The target was the TrpR-like protein YerC/YecD from Candidatus Gottesmanbacteria.

Target sequence: MTQVSRRLINKKTHDRIYKLFISGLIGCNSFTLTSSVIEDLLTPTEQVMLAKRFSIAYMLLEGYDYRTISSILRVSSATINAVATTLHIGGSGLRSIVMSIKKDEKMKEFVDEFSDALQDMIASARGQNWSASKKMLWQARKDRQKAF

Starting binder sequence: DDDDSIRFYIFLFFLAFFAFRNFLRAIERRAENADGEEREEIIEDAYRNFDRIERLFFSAVEYVRDRNGDVGELFELFERARERFRRFRRRHH

The predicted pose of the binder on its target:
Amino acid sequence: MTQVSRRLINKKTHDRIYKLFISGLIGCNSFTLTSSVIEDLLTPTEQVMLAKRFSIAYMLLEGYDYRTISSILRVSSATINAVATTLHIGGSGLRSIVMSIKKDEKMKEFVDEFSDALQDMIASARGQNWSASKKMLWQARKDRQKAF
Amino acid sequence: DDDDSIRFYIFLFFLAFFAFRNFLRAIERRAENADGEEREEIIEDAYRNFDRIERLFFSAVEYVRDRNGDVGELFELFERARERFRRFRRRHH
């Protein structure tokens, strides 16, 4: 009997704090709001650590080797292995969201290529100053270039 | 959902194909009125824009095929773009 009320209070509290946190995450429906909540809730070190762990999962699922991941993200192989282990023993949620992000990135790349092609064809058909247009398009493409 | 994404890829490629046809028509008129150096630049632009259509085609086919979608419409549109570009090349070297 001595543990019944402690277990009930601990279980109820435990369940509530997790439900509250998950409800908060579900409510983060924009980059700006999500970024603000993460900045308010986590230290800068915790933010970098989480961002790196997520990026490791992304890079592993893309097929990058440990050396490349370690070099780009400046992480130890032990850190990479911890994420790889999570993905191997389950990780269905992490795998699902990373695959969704990869899909969205491919679509964005396609839309960007389409937009670039359309703009260039229109400029060419009108006989506009090609050199200035090319400079602007080259700079925009360079600014969009991803580290990985 | 995958069906909506597949339709979107095919739709955007259709728009790119349509834009490419209009582009070729416009630059044929410009090439008729251009001197040798300007004319060569116009023809080079046509080659560059066909390369872009080809890259869009392969990207769309890869996406649709990976999701077991029907790529037939994409191949038909690209074949029409290739034929239109072949006619342009024969006319302008």
């Amino acid at each position: 009997m001595t543990q019944v009320s402690r277990r009930l209070i601990n279980k109820k509290t435990h369940d509530r704090i997790y439900k509250l946190f998950i409800s908060g995450l579900i409510g983060c429906n924009s980059f700006t709001l999500t970024s603000s909540v993460i900045e308010d809730l986590l230290t800068p070190t915790e933010q970098v650590m989480l961002a790196k762990r997520f990026s490791i999962a992304y890079m592993l699922l893309e097929g990058y080797d440990y050396r490349t991941i370690s070099s780009i993200l400046r992480v130890s192989s032990a850190t990479i292995n911890a994420v790889a282990t999570t993905l191997h023993i389950g990780g269905s949620g992490l795998r699902s969201i990373v695959m969704s992000i990869k899909k969205d990135e491919k679509m964005k790349e396609f839309v960007d290529e389409f937009s670039d092609a359309l703009q260039d064809m229109i400029a060419s058909a009108r006989g506009q100053n090609w050199s200035a247009s090319k400079k602007m398009l080259w700079q925009a493409r360079k600014d969009r270039q991803k580290a990985f | 959902d995958d069906d909506d994404s597949i339709r979107f890829y095919i739709f955007l490629f259709f728009l790119a194909f349509f834009a490419f046809r209009n582009f070729l028509r416009a630059i044929e008129r410009r090439a008729e009125n251009a001197d040798g150096e300007e004319r060569e630049e116009i023809i080079e632009d046509a080659y560059r824009n066909f390369d872009r259509i080809e890259r869009l085609f392969f990207s769309a086919v890869e996406y649709v095929r990976d999701r077991n979608g029907d790529v037939g419409e994409l191949f038909e549109l690209f074949e029409r773009a290739r034929e239109r570009f072949r006619r342009f090349r024969r006319r302008h070297h």

All structures and changes in binding described here were predicted by computer, not measured in the laboratory.

The first design put leucine in place of Asn49, in the binder's second helix. Of the variant and the starting binder, which stood as the incumbent, neither was predicted to bind better. Asparagine had rested against the target's Met121, and the more hydrophobic leucine touched both Met121 and Asp120. Small gains and losses elsewhere may have offset one another, and the incumbent stayed.

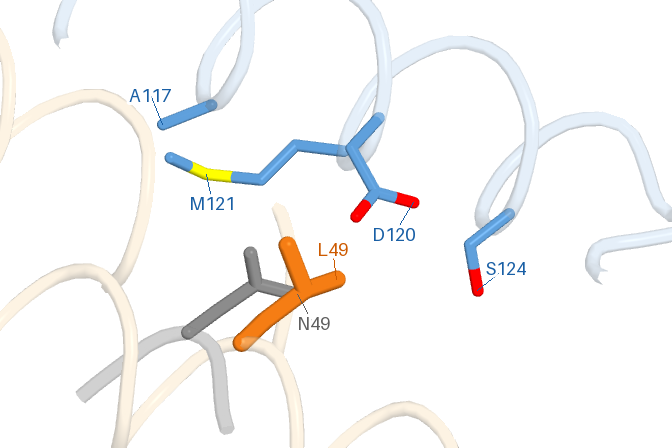
Leucine (orange) in place of Asn49 (gray), with the target's Ala117, Asp120, Met121 and Ser124 in blue. Only one of the repeated predictions is pictured each time, with dashes for its possible hydrogen bonds; the text counts only contacts that most of the models share.

The next design had threonine in place of Ile53 and phenylalanine in place of Arg55, both in helix 2. Next to the incumbent, it was predicted to bind worse. Position 53 only grazed the target's Met121 in either form. Arg55 had formed a salt bridge with the target's Glu113, whereas phenylalanine lay against Glu113, Trp138, Arg141 and Gln145, and the binder shifted. The ring may have been poor compensation for the charge pair, though the threonine could also have contributed.

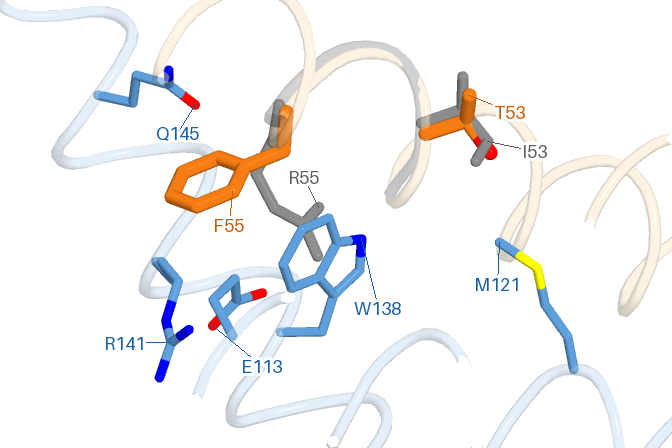
Thr53 and Phe55 near the target's Glu113, Met121, Trp138, Arg141 and Gln145, with the old binder overlaid on the new pose.

Serine in place of Phe8, tryptophan in place of Phe23 and valine in place of Ala60 came together. Predicted binding trailed far behind the incumbent's, and the variant could not be placed reliably. In helix 1, Phe8 had covered the target's Met107 and Val111, and Phe23 its Met121 and Ser124; in helix 2, Ala60 had met its Phe110. Serine probably removed a hydrophobic anchor, and either larger residue may have caused crowding.

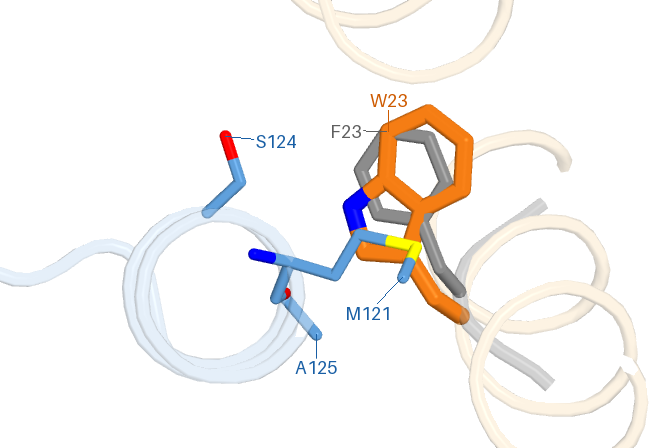
Tryptophan in place of Phe23, overlaid on the earlier pose near the target's Met121, Ser124 and Ala125.

Another design combined threonine in place of Tyr9, histidine in place of Arg48 and glutamate in place of Ala60. Of the two, the incumbent was by far the better predicted binder, and the variant had no dependable binding mode. Tyr9 had lain against the target's Met107 and Phe110, while Arg48 sat near the like-charged target Lys134. Removing a ring and bringing a charge up to Phe110 could each have spoiled that hydrophobic patch.

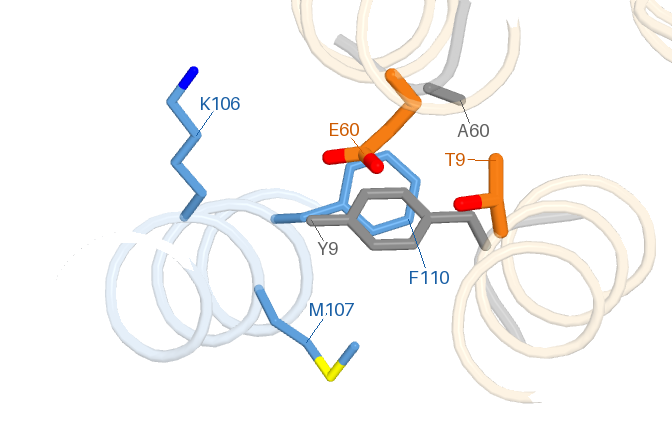
Thr9 and Glu60, overlaid on the earlier pose near the target's Lys106, Met107 and Phe110.

With asparagine in place of Asp45, in helix 2, the binder was expected to bind about as well as the incumbent. The amide kept the hydrogen bond to the target's Ser124, suggesting that this bond needed no charge. Position 45 lost contact with the target's Trp130, which the binder's Glu41 picked up. The replacement was not kept.

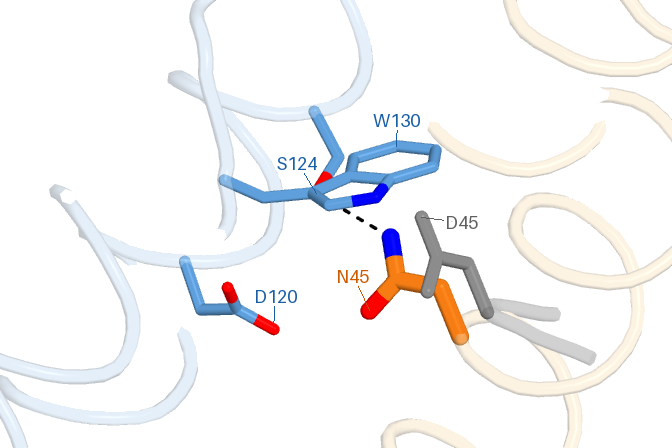
Asparagine in place of Asp45, with the target's Asp120, Ser124 and Trp130.

Aspartate in place of Glu73, in helix 3, gave predicted binding that resembled the incumbent's. Neither acid made lasting contact with the target, so shortening the side chain presumably mattered little.

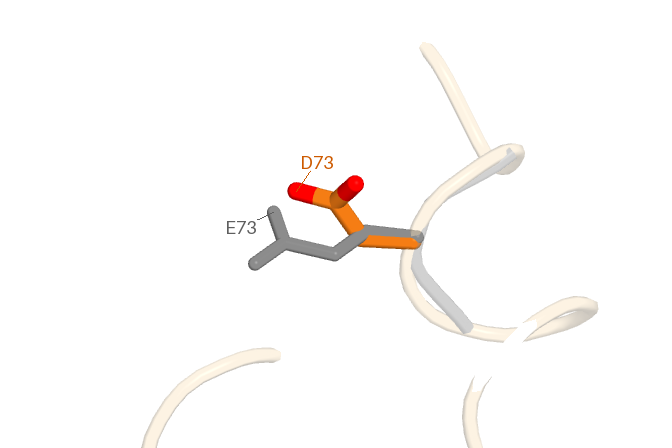
Aspartate in place of Glu73, with no target residue close enough to draw.

Tyrosine in place of Phe17 added a hydroxyl group in helix 1. Neither variant nor incumbent emerged as the better predicted binder. Neither ring engaged the target steadily, apparently leaving the hydroxyl without a partner there, and the incumbent remained.

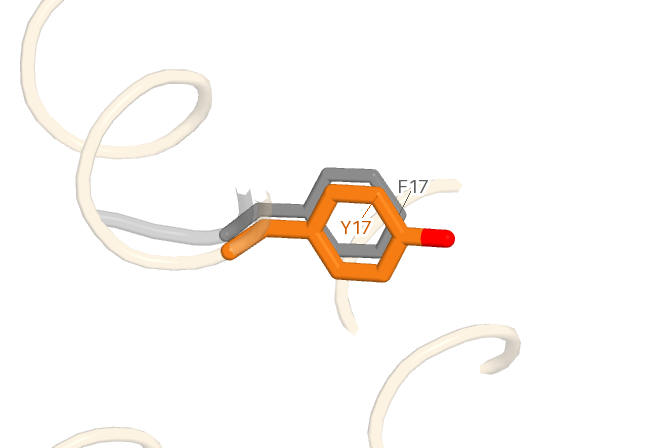
Tyrosine in place of Phe17, with no target residue close enough to draw.

The following design had aspartate in place of Phe20 and phenylalanine in place of Leu56. Next to the incumbent, it was predicted to bind far worse, and no trustworthy complex emerged. Phe20, in helix 1, had leaned on the target's Met121, and Leu56, in helix 2, had fitted against its Phe110, Glu113 and Phe114. A carboxylate is a poor partner for methionine, and the new ring may have been too bulky; the two effects could not be separated.

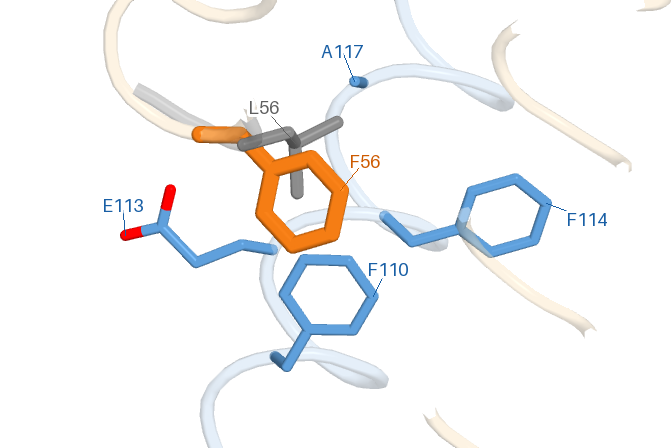
Phenylalanine in place of Leu56, overlaid on the earlier pose near the target's Phe110, Glu113, Phe114 and Ala117.

With threonine in place of Ala16, in helix 1, predicted binding trailed that of the incumbent. Both residues touched the target's Phe114, so the contacts alone did not explain the decline. Threonine is larger, more polar and less favorable in a helix, and may have suited this spot less well than a methyl group.

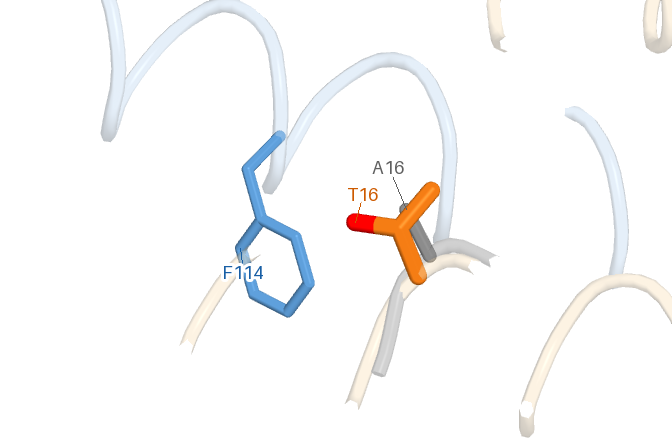
Threonine in place of Ala16, beside the target's Phe114.

Methionine in place of Ala26 came next, farther along helix 1. Of the variant and the incumbent, neither was the better binder in the predictions. The longer side chain reached only the target's Ala125, as alanine had, so there seemed to be room but little to gain. Alanine was retained.

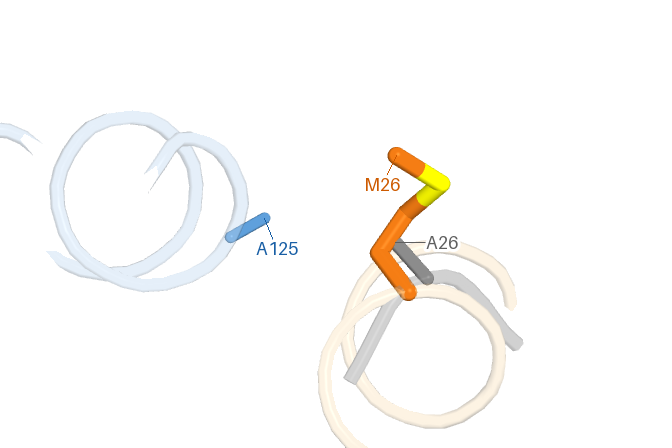
Methionine in place of Ala26, beside the target's Ala125.

Helix 1 then received asparagine in place of Asp2, methionine in place of Phe8 and tryptophan in place of Phe23. Next to the incumbent, this design was expected to bind far worse, and its position on the target was uncertain. Asparagine could not reproduce Asp2's salt bridge with the target's Lys103, and both phenylalanines had been in the interface. Both designs containing Trp23 had fared badly, but both also lacked Phe8, so tryptophan could not be singled out.

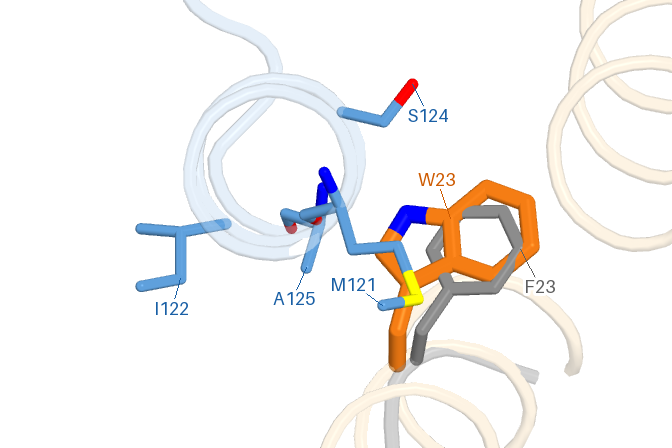
Tryptophan in place of Phe23, overlaid on the earlier pose near the target's Met121, Ile122, Ser124 and Ala125.

Leucine in place of Phe18 and lysine in place of Arg21 also lay in helix 1. Predicted binding by this variant surpassed that of the incumbent. Neither original residue had held a steady contact, but the binder now shifted. Leu18 settled against the target's Glu39 and Gln47, while Lys21 formed a salt bridge with the former and a hydrogen bond with the latter. The binder's Phe8 also gained the target's Phe54, Ile97 and Ile101, although Asp2 lost its salt bridge. The slimmer pair may have let the helix seat more fully. This design became the incumbent.

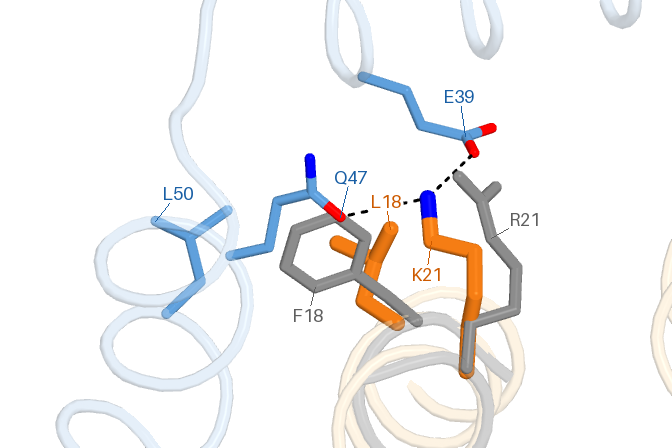
Leu18 and Lys21 near the target's Glu39, Gln47 and Leu50, with the old binder overlaid on the new pose.

Glutamate in place of Arg84 reversed a charge in helix 3. Of the two, the variant was the better predicted binder, and it became the incumbent. Neither residue touched the target consistently. Elsewhere, the binder's Arg48 gained the target's Trp130 and its Arg25 lost the target's Pro44, which offered no clear explanation.

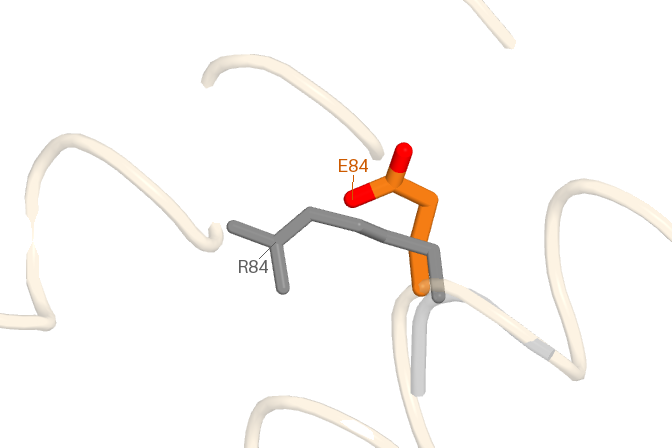
Glutamate in place of Arg84, with no target residue close enough to draw.

The next design carried methionine in place of Arg30, glutamine in place of Glu37 and leucine in place of Asn49. Next to the incumbent, it was predicted to bind better. In helix 1, Met30 traded a hydrogen bond to the backbone of the target's Ser124 for contact with its Ala125. Leu49 gave up hydrogen bonds to the target's Met121 and Ser124 and lay against Asp120 and Met121, while position 37 stayed out of the interface. The binder's Phe23 also gained the target's Val48 and Ile122. More continuous hydrophobic packing may have helped, but no single replacement could be credited; Leu49 alone had been neutral in the starting binder. All three were carried forward.

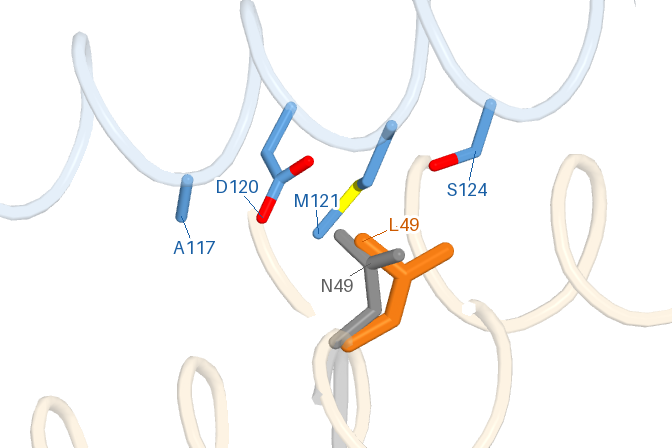
Leucine in place of Asn49, with the target's Ala117, Asp120, Met121 and Ser124.

Phenylalanine in place of Ser5, aspartate in place of Glu73 and isoleucine in place of Leu77 followed. Predicted binding resembled that of the incumbent, which stayed. Serine, early in helix 1, had only brushed the target's Met107, whereas the ring lay against Asp104 and Met107. Positions 73 and 77, which by now touched the target's Phe31, both kept that contact. Any gain may have been offset as the binder's Phe14 and Leu15 lost the target's Ile38 and Phe54, respectively.

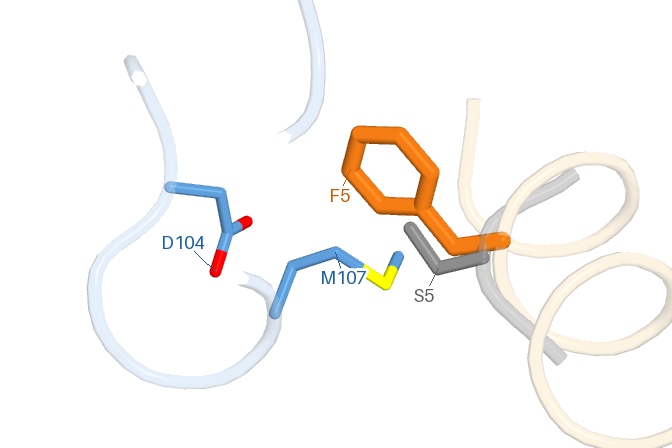
Phenylalanine in place of Ser5, with the target's Asp104 and Met107.

Alanine in place of Leu77 and serine in place of Arg80 shortened two side chains in helix 3. Of the two designs, the incumbent was much the better predicted binder. Leucine's contact with the target's Phe31 and arginine's salt bridge with its Glu39 both vanished. The binder shifted, and its Phe8 lost the target's Phe54, Ile97 and Val111. Together, the longer side chains had probably braced the binder in position.

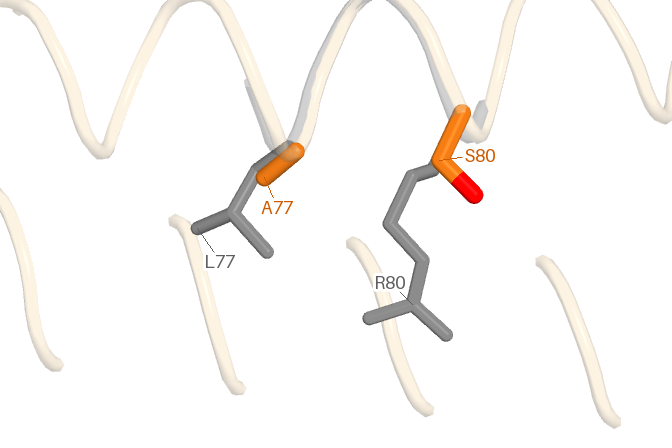
Ala77 and Ser80, with the old binder overlaid on the new pose and no target residue close enough to draw.

Another design had leucine in place of Phe8, isoleucine in place of Phe23 and phenylalanine in place of Arg52. Next to the incumbent, it was expected to bind worse. Leu8 kept the target's Ile97, Ile101 and Met107 but missed Phe54 and Val111. Ile23 kept its Met121 but lost Val48, Ile122 and Ala125. Phe52 touched only the target's Ala117, forfeiting arginine's salt bridge with Asp120. Reduced reach and the lost charge were both plausible causes.

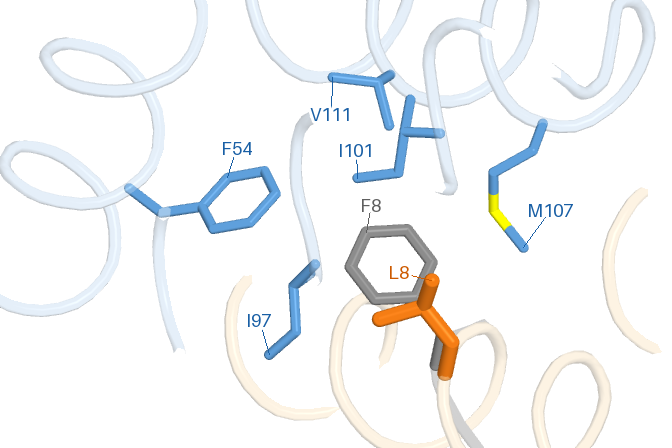
Leucine in place of Phe8, with the target's Phe54, Ile97, Ile101, Met107 and Val111.

Asparagine in place of Phe14, tyrosine in place of Asn22 and glutamine in place of Asp45 were then combined. Predicted binding fell far short of the incumbent's, with no reliable placement. Phe14 had covered the target's Ser35, Ile38 and Glu39. Asn22 had nestled against its Pro44 and Val48 while hydrogen bonding to Gln47, and Asp45 had touched its Ser124. Losing one ring and forcing in another seemed likelier causes than the amide at 45, where asparagine had earlier been tolerated.

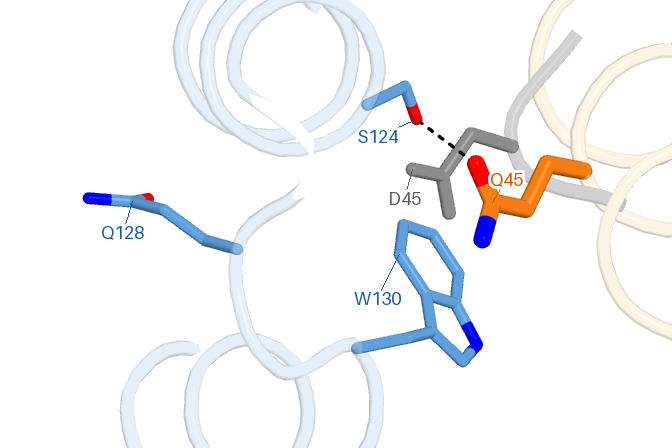
Glutamine in place of Asp45, near the target's Ser124, Gln128 and Trp130.

The best design overall carried Leu18, Lys21, Met30, Gln37, Leu49 and Glu84. Its interface was modelled with confidence, and it was predicted to bind far better than the starting binder.

Final binder sequence: DDDDSIRFYIFLFFLAFLAFKNFLRAIERMAENADGQEREEIIEDAYRLFDRIERLFFSAVEYVRDRNGDVGELFELFERAREEFRRFRRRHH

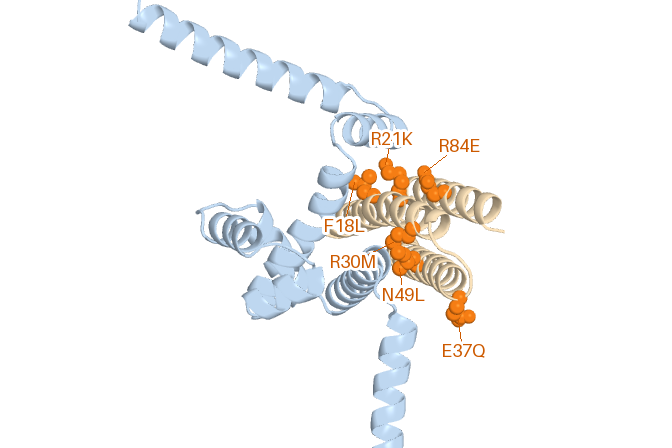
The final complex, with the target in pale blue, the binder in pale orange and the replaced side chains as orange spheres.

The predictions favored a hydrophobic face along the binder's first helix. Phenylalanine at 8 reached the target's Phe54, Ile97, Ile101, Met107 and Val111, and phenylalanine at 23 spanned its Val48, Met121, Ile122 and Ala125. The binder's Tyr9, Leu12, Leu15, Leu56 and small Ala16 and Ala60 covered the target's Phe110 and Phe114, while binder Phe20 and Leu49 met target Met121. The binder's Phe14 lay on the target's Ile38, and leucine or isoleucine at 77 suited its Phe31.

Around this core, the predictions favored positive charges facing the target's acids: binder Lys21 and Arg80 at Glu39, and binder Arg48 and Arg52 at Asp120. The binder's Lys21 and Asn22 also supplied hydrogen bonds to the target's Gln47. The predictions disfavored threonine at 16, and designs that shrank the aromatic anchors, put charges against hydrophobic patches, enlarged closely fitted residues or traded salt-bridging arginines for rings. Most of those replacements came in groups, so their individual costs remained uncertain.